# Tuning a minibinder against a Streptomyces DUF6197 family protein

The starting design is a 71-residue minibinder that lays two helices and its opening loop against a DUF6197 family protein from Streptomyces. All structures and binding effects described here are computed, not measured.

Target: MNHTPQVLRDAASLINEHGLYTGEQFVGPDGSYDLVAAIYQAGARILPGAFRTDAAAAIAFIKGCKRAMDAIRAFYTTLQAAYPEAHDDDEVIDTVSVWAEKGDWGPDQQPPTTSEIIGRLLRAAEALETQDSTTLAA

Starting binder: GSLGPLFARDSSVFGRMVQRYRGKSEEEIQEAIDRAAERIVAFMRKNGNDDPEEAARDIEEFKRSFRAALQ

The predicted pose of the binder on its target:
Amino acid sequence: MNHTPQVLRDAASLINEHGLYTGEQFVGPDGSYDLVAAIYQAGARILPGAFRTDAAAAIAFIKGCKRAMDAIRAFYTTLQAAYPEAHDDDEVIDTVSVWAEKGDWGPDQQPPTTSEIIGRLLRAAEALETQDSTTLAA
Amino acid sequence: GSLGPLFARDSSVFGRMVQRYRGKSEEEIQEAIDRAAERIVAFMRKNGNDDPEEAARDIEEFKRSFRAALQ
Repeated sequence: MNHTPQVLRDAASLINEHGLYTGEQFVGPDGSYDLVAAIYQAGARILPGAFRTDAAAAIAFIKGCKRAMDAIRAFYTTLQAAYPEAHDDDEVIDTVSVWAEKGDWGPDQQPPTTSEIIGRLLRAAEALETQDSTTLAA
Repeated sequence: GSLGPLFARDSSVFGRMVQRYRGKSEEEIQEAIDRAAERIVAFMRKNGNDDPEEAARDIEEFKRSFRAALQ
């Protein structure tokens, strides 16, 4: 069973509810979420306290959850045209967080709005479901 | 100039890298630097910038900043 589309939609709901955080941790002082943290919580169904205070531990949690990491990688593939290739999951996580913070890499780089991030999550989920339906129908 | 958005000192990613590698072996730290150097070059190329002298300056700036932050 592919959980990724629903994980991405649930992450969009979490960002919409809590707001976007782009600082050094994964959860901000106001309770807002880094994009990777939203996807992680949607996939893992928990949000460890380390996400507020210990980014290294948070990254270990993220990499240890297959469902979350699958969704993070799927979202990352939508960014690949704008970013150099990631070599491992650490770089995938980095790229997703930086995209939410600063936008597409390039000379006209501009941070996405929270609404643009939510929209991209929903479109990525929709694209995966459409791809799956087309593949099955073939 | 700039190291790009991933490795600028004010980026979330720089701070996370420092946290990850604090206390790691010199071999692990050097591997991280080498990978970051490859990424700096890749990011420059993504912008159509192939200048090896600029790449070397950006890599050296990252290396110095990263090692200082690990202290």

On the binder's first helix, Arg16 forms a salt bridge with target Asp34, rests against target Phe26 and hydrogen-bonds to nearby target backbone. On its second helix, Arg35 and Arg39 pair with the target's acidic Asp88 and Glu91, while Phe43 nestles against target Tyr83, Pro84 and Trp105.

Each mutant is built on and compared with the current lead, the best design so far.

## p.Arg16Asn, p.Arg39His and p.Phe43Leu

What happens when three interface side chains shrink? Predicted binding is weaker. The mutant cannot be placed reliably, so its contacts are unknown. Neither asparagine nor mostly neutral histidine is likely to preserve the arginines' salt bridges, though leucine may share the blame.

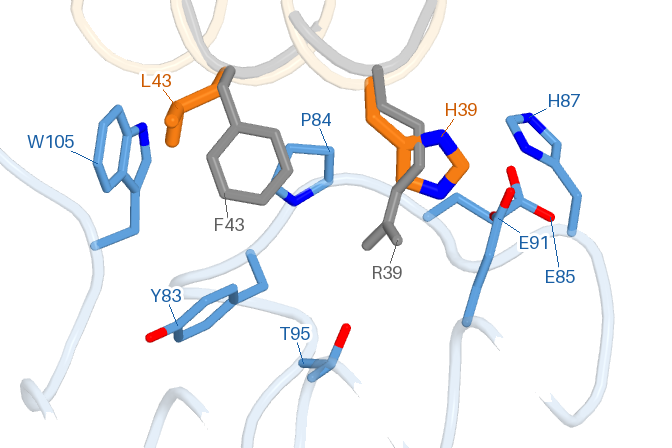
Replacements p.Arg39His and p.Phe43Leu are overlaid on the starting pose near target Tyr83, Glu91 and Trp105, with old side chains gray, new ones orange and target residues blue. Throughout, dashed lines are the polar contacts of just the one model drawn; a bond that most other predictions lack is treated as absent in the text.

## p.Asp10Tyr, p.Arg16Leu and p.Lys46Ile

Can greasier residues stand in for three charged ones? Predicted affinity decreases sharply, and no trustworthy binding arrangement emerges. Leucine cannot reproduce the polar network of binder Arg16, a plausible cause, although the other replacements may contribute.

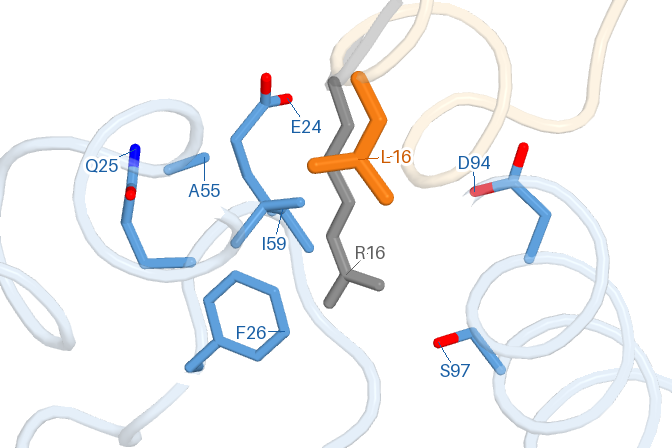
Replacement p.Arg16Leu is shown with target Glu24, Gln25, Phe26 and Ser97.

## p.Ala36Arg

How does another arginine on the second helix fare? Predicted binding is stronger, and this mutant becomes the current lead. Alanine made no lasting contact, whereas arginine reaches target Glu91 and forms a salt bridge. A long, positive side chain appears to suit this acidic patch.

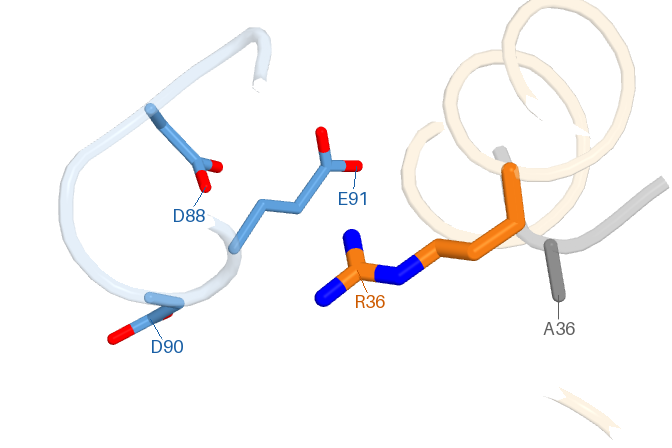
Replacement p.Ala36Arg appears beside target Asp88, Asp90 and Glu91.

## p.Gly4Asn and p.Ser12Gly

What if the loop loses a glycine and the first helix gains one? Predicted affinity is essentially unchanged, so neither is kept. Binder position 4 only grazes target Trp105 either way. Binder Gly12 lacks serine's packing against target Gly23 but hydrogen-bonds to target Glu101 through its own backbone.

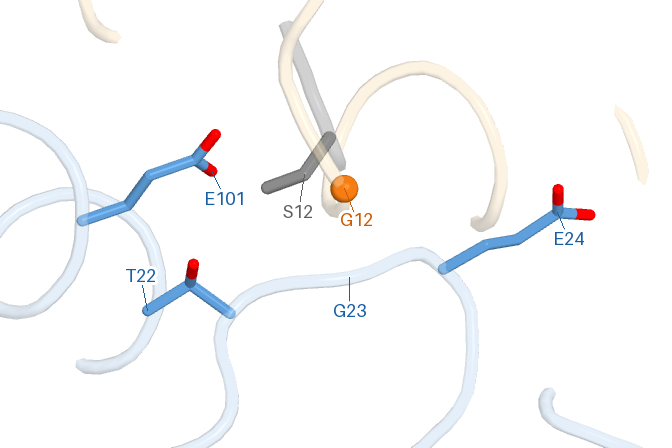
Target Gly23 and Glu101 are drawn around p.Ser12Gly.

## p.Leu6Ser, p.Arg36Asn and p.Arg39Pro

What comes of trading away a loop leucine and two second-helix arginines? Predicted binding weakens. The binder shifts, its Ser6 lacks leucine's packing against the target, and both salt bridges to target Glu91 disappear. Proline, which has no backbone hydrogen to donate, may also strain the helix.

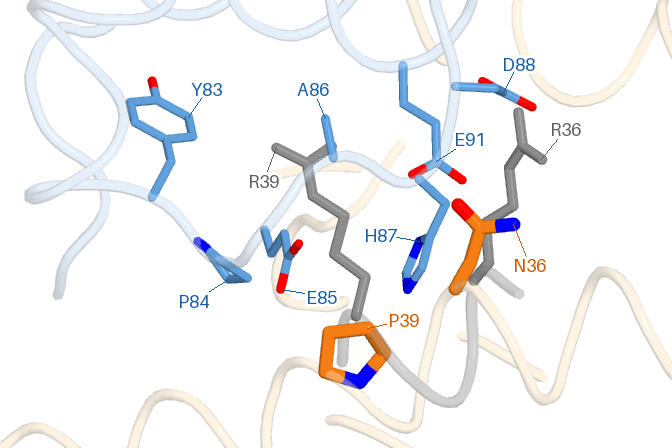
Replacements p.Arg39Pro and p.Arg36Asn are shown with target His87 and Glu91.

## p.Arg16Asn and p.Arg39Tyr

Can neutral hydrogen bonders do arginine's job? Predicted affinity decreases. Binder Asn16 still bonds to the backbone of target Gln25, and binder Tyr39 to target Thr95, but their salt bridges to target Asp34 and Glu91 are gone. Charge probably matters at one or both sites.

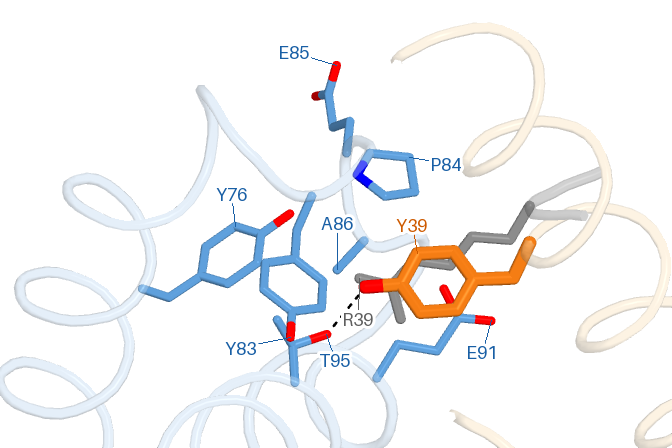
Replacement p.Arg39Tyr appears with target Pro84, Glu91 and Thr95.

## p.Ser2Pro, p.Met17Leu and p.Lys46Leu

What do a loop proline and a leucine in each helix bring? Predicted affinity increases, and all three join the current lead. Only binder Leu46 holds steady contact, lying against target Tyr83, Pro84 and Trp105, where lysine met Ala81 and Pro84. A nonpolar side chain plausibly suits those rings, but its contribution is not isolated.

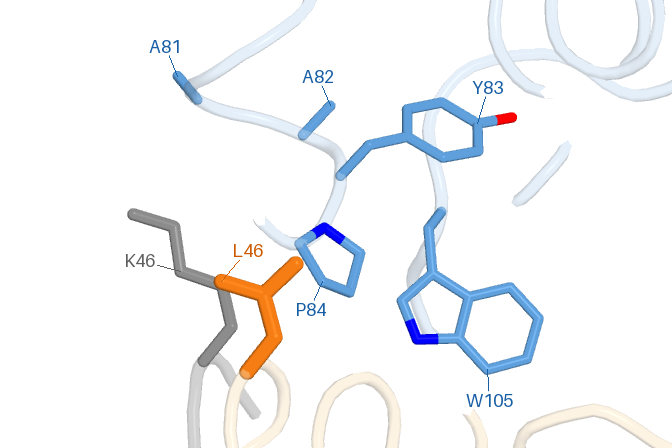
Target Tyr83, Pro84 and Trp105 are drawn around p.Lys46Leu.

## p.Ala42Val

Does the second helix benefit from a little more bulk? Predicted binding is weaker. Both alanine and valine touch target Pro84, but binder Leu46 now loses target Tyr83. Branched valine may crowd its neighbor, and it generally favors helices less than alanine does.

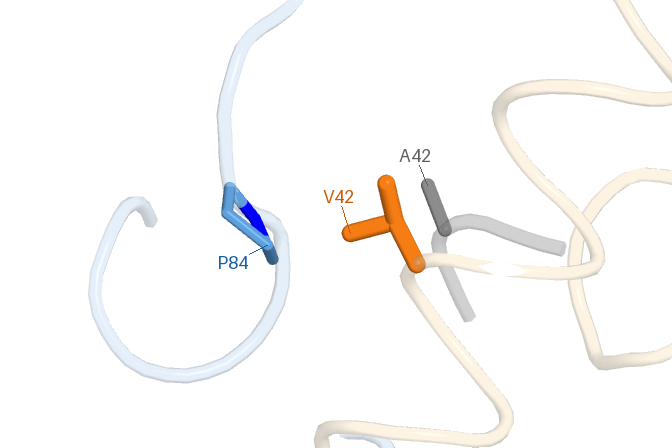
Replacement p.Ala42Val sits beside target Pro84.

## p.Leu6Phe

What does an aromatic ring do in the loop? Predicted affinity stays about level, and leucine remains. Leucine touched target Val98, while phenylalanine also reaches target Tyr83, Asp94 and Thr95. The contacts do not explain why this broader footprint brings no gain.

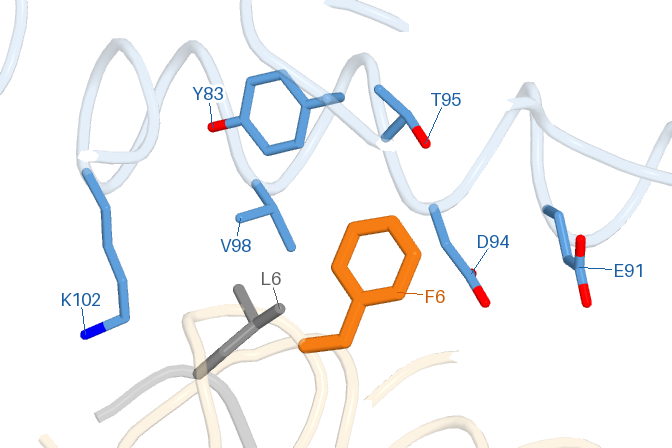
Replacement p.Leu6Phe is shown with target Tyr83, Asp94, Thr95 and Val98.

## p.Gly1Trp, p.Arg16Met and p.Gln19Asn

How about a terminal tryptophan with two first-helix replacements? Predicted binding is much weaker, with no dependable placement on the target. Methionine is long and flexible but lacks the charge that binder Arg16 offered target Asp34. Shortening binder Gln19 may cost hydrogen bonds too.

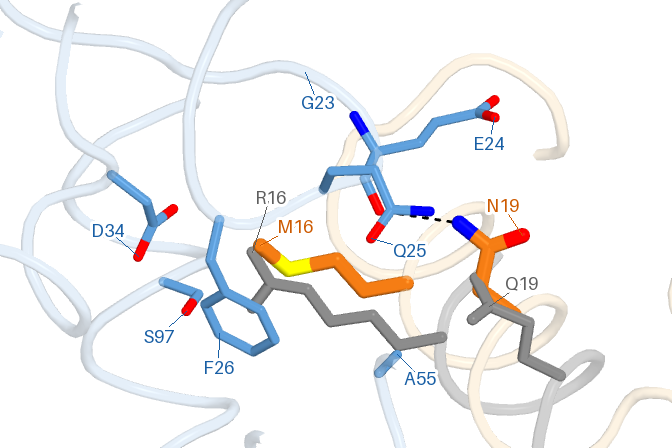
Replacements p.Arg16Met and p.Gln19Asn appear with target Glu24, Asp34 and Ala55.

## p.Pro5Glu, p.Gly15Ala and p.Arg35Lys

Do replacements spread over the loop and both helices tip the balance? Predicted binding is much the same, so none carries forward. Binder Glu5 loses proline's faint contact, Ala15 settles against target Glu24, and Lys35 preserves the salt bridges to target Asp88 and Glu91. Either positive residue seems workable there.

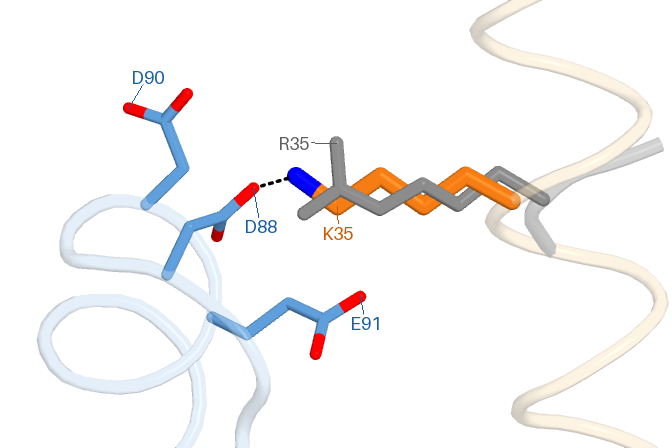
Target Asp88, Asp90 and Glu91 are drawn beside p.Arg35Lys.

## p.Arg35Tyr and p.Arg39Lys

Can tyrosine and lysine take over on the second helix? Predicted affinity decreases steeply. Binder Tyr35 hydrogen-bonds to target Glu91 but forfeits arginine's salt bridges, while binder Lys39 keeps its own with Glu91. The lost charge is the likelier culprit, though neither replacement is tested alone.

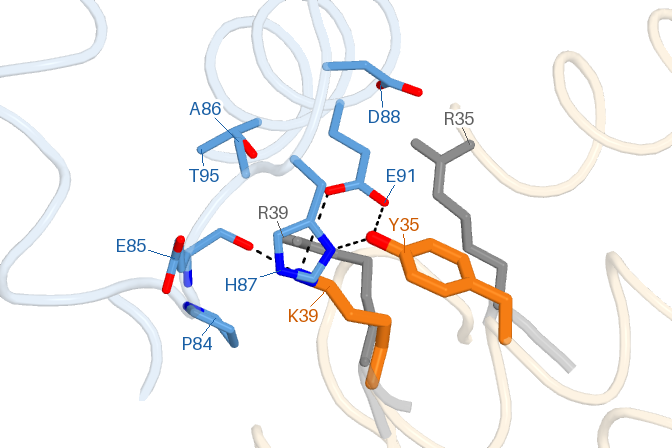
Replacements p.Arg39Lys and p.Arg35Tyr are shown with target Glu85, His87, Asp88 and Glu91.

## p.Gly1Gln, p.Gln19Ala and p.Arg36Ala

What follows from a terminal glutamine and an alanine in each helix? The result is weaker predicted binding. Binder position 1 has no stable contact, and Arg36 only brushes target Asp94 in the current lead. Suspicion therefore falls on the loss of binder Gln19's hydrogen bonds to target Glu24 and Ala55.

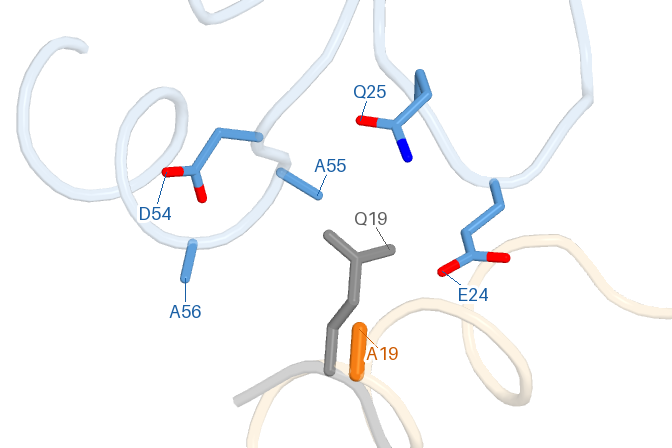
Replacement p.Gln19Ala appears with target Glu24, Gln25 and Ala55.

## p.Gln19Trp

Would a large ring suit that first-helix site? Predicted affinity decreases. Tryptophan leans on target Glu24 and still hydrogen-bonds to it, but loses the bond to the backbone of target Ala55. Glutamine's slender amide may be better at linking the two.

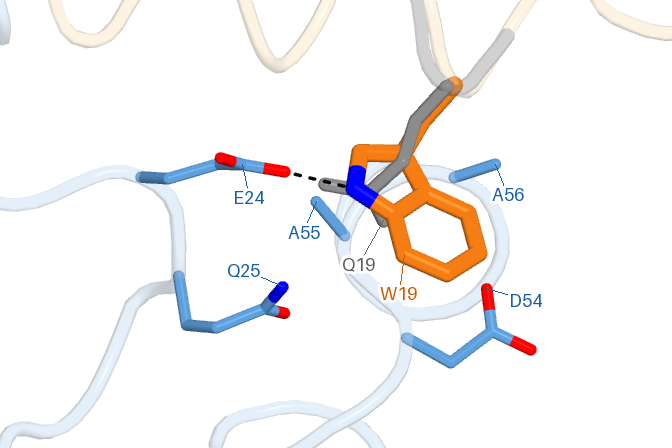
Target Glu24, Gln25 and Ala55 are drawn around p.Gln19Trp.

## p.Ser12Gly and p.Asn47His

What if the first-helix glycine returns alongside a second-helix histidine? Predicted binding strengthens, and both enter the current lead. Binder His47 keeps asparagine's contact with target Trp105 and adds packing and a hydrogen bond to the backbone of target Ala82. Binder Gly12 again bonds to target Glu101. Its earlier appearance brought no gain, which points to histidine without proving it.

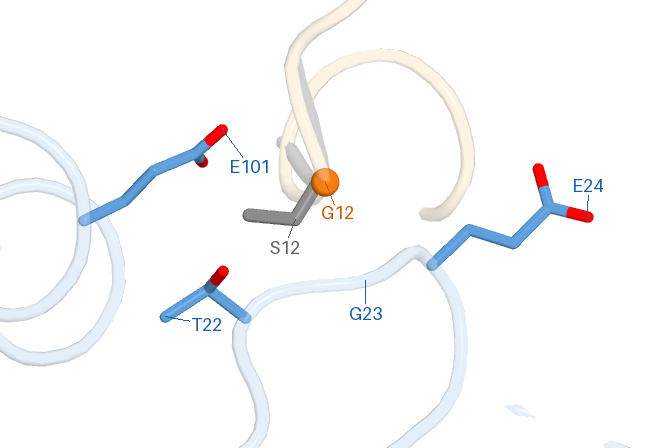
Replacement p.Ser12Gly is shown with target Thr22, Gly23, Glu24 and Glu101.

## p.Arg39Leu

Is a nonpolar side chain enough at this second-helix position? Predicted binding is weaker. Leucine still touches target Glu91 but loses the salt bridge, along with hydrogen bonds to target Pro84, Glu85 and Thr95. Binder Arg36 picks up a bridge to Glu91, apparently without making up the difference.

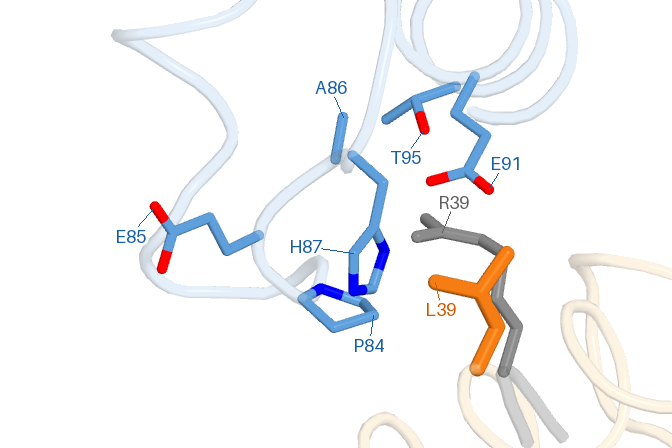
Replacement p.Arg39Leu appears with target Pro84, Glu85, Glu91 and Thr95.

## The resulting design and what the target favors

The best design carries p.Ser2Pro, p.Ser12Gly, p.Met17Leu, p.Ala36Arg, p.Lys46Leu and p.Asn47His. Its predicted binding is far stronger than the starting design's, and its interface is modelled with confidence.

Final binder: GPLGPLFARDSGVFGRLVQRYRGKSEEEIQEAIDRRAERIVAFMRLHGNDDPEEAARDIEEFKRSFRAALQ

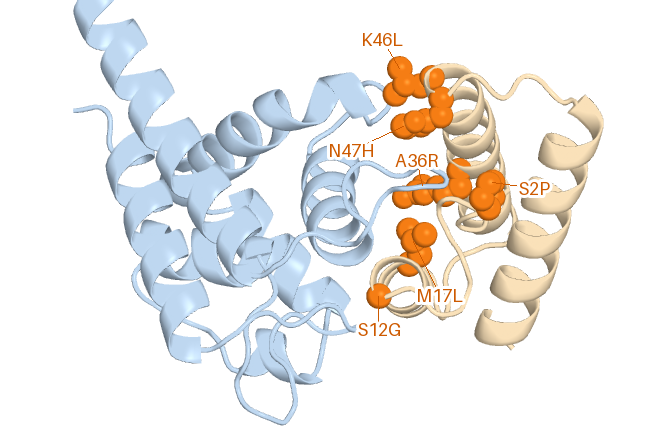
The final complex shows the target in pale blue, the binder in pale orange and the changed side chains as orange spheres.

On the binder's first helix, the predictions favor Arg16, which combines charge, hydrogen bonds and packing around target Asp34 and Phe26. Every mutant lacking it fares worse, though each carries other replacements. Binder position 19 favors glutamine's flexible amide.

On the second helix, they favor positive residues at binder positions 35 and 39, facing target Asp88 and Glu91, and arginine over alanine at 36. Farther along, small Ala42, nonpolar Phe43 and Leu46, and hydrogen-bonding His47 cover the target's patch of Ala82, Tyr83, Pro84 and Trp105.

The predictions argue against removing positive charge at binder positions 16, 35 or 39, and against extra bulk at 19 or 42.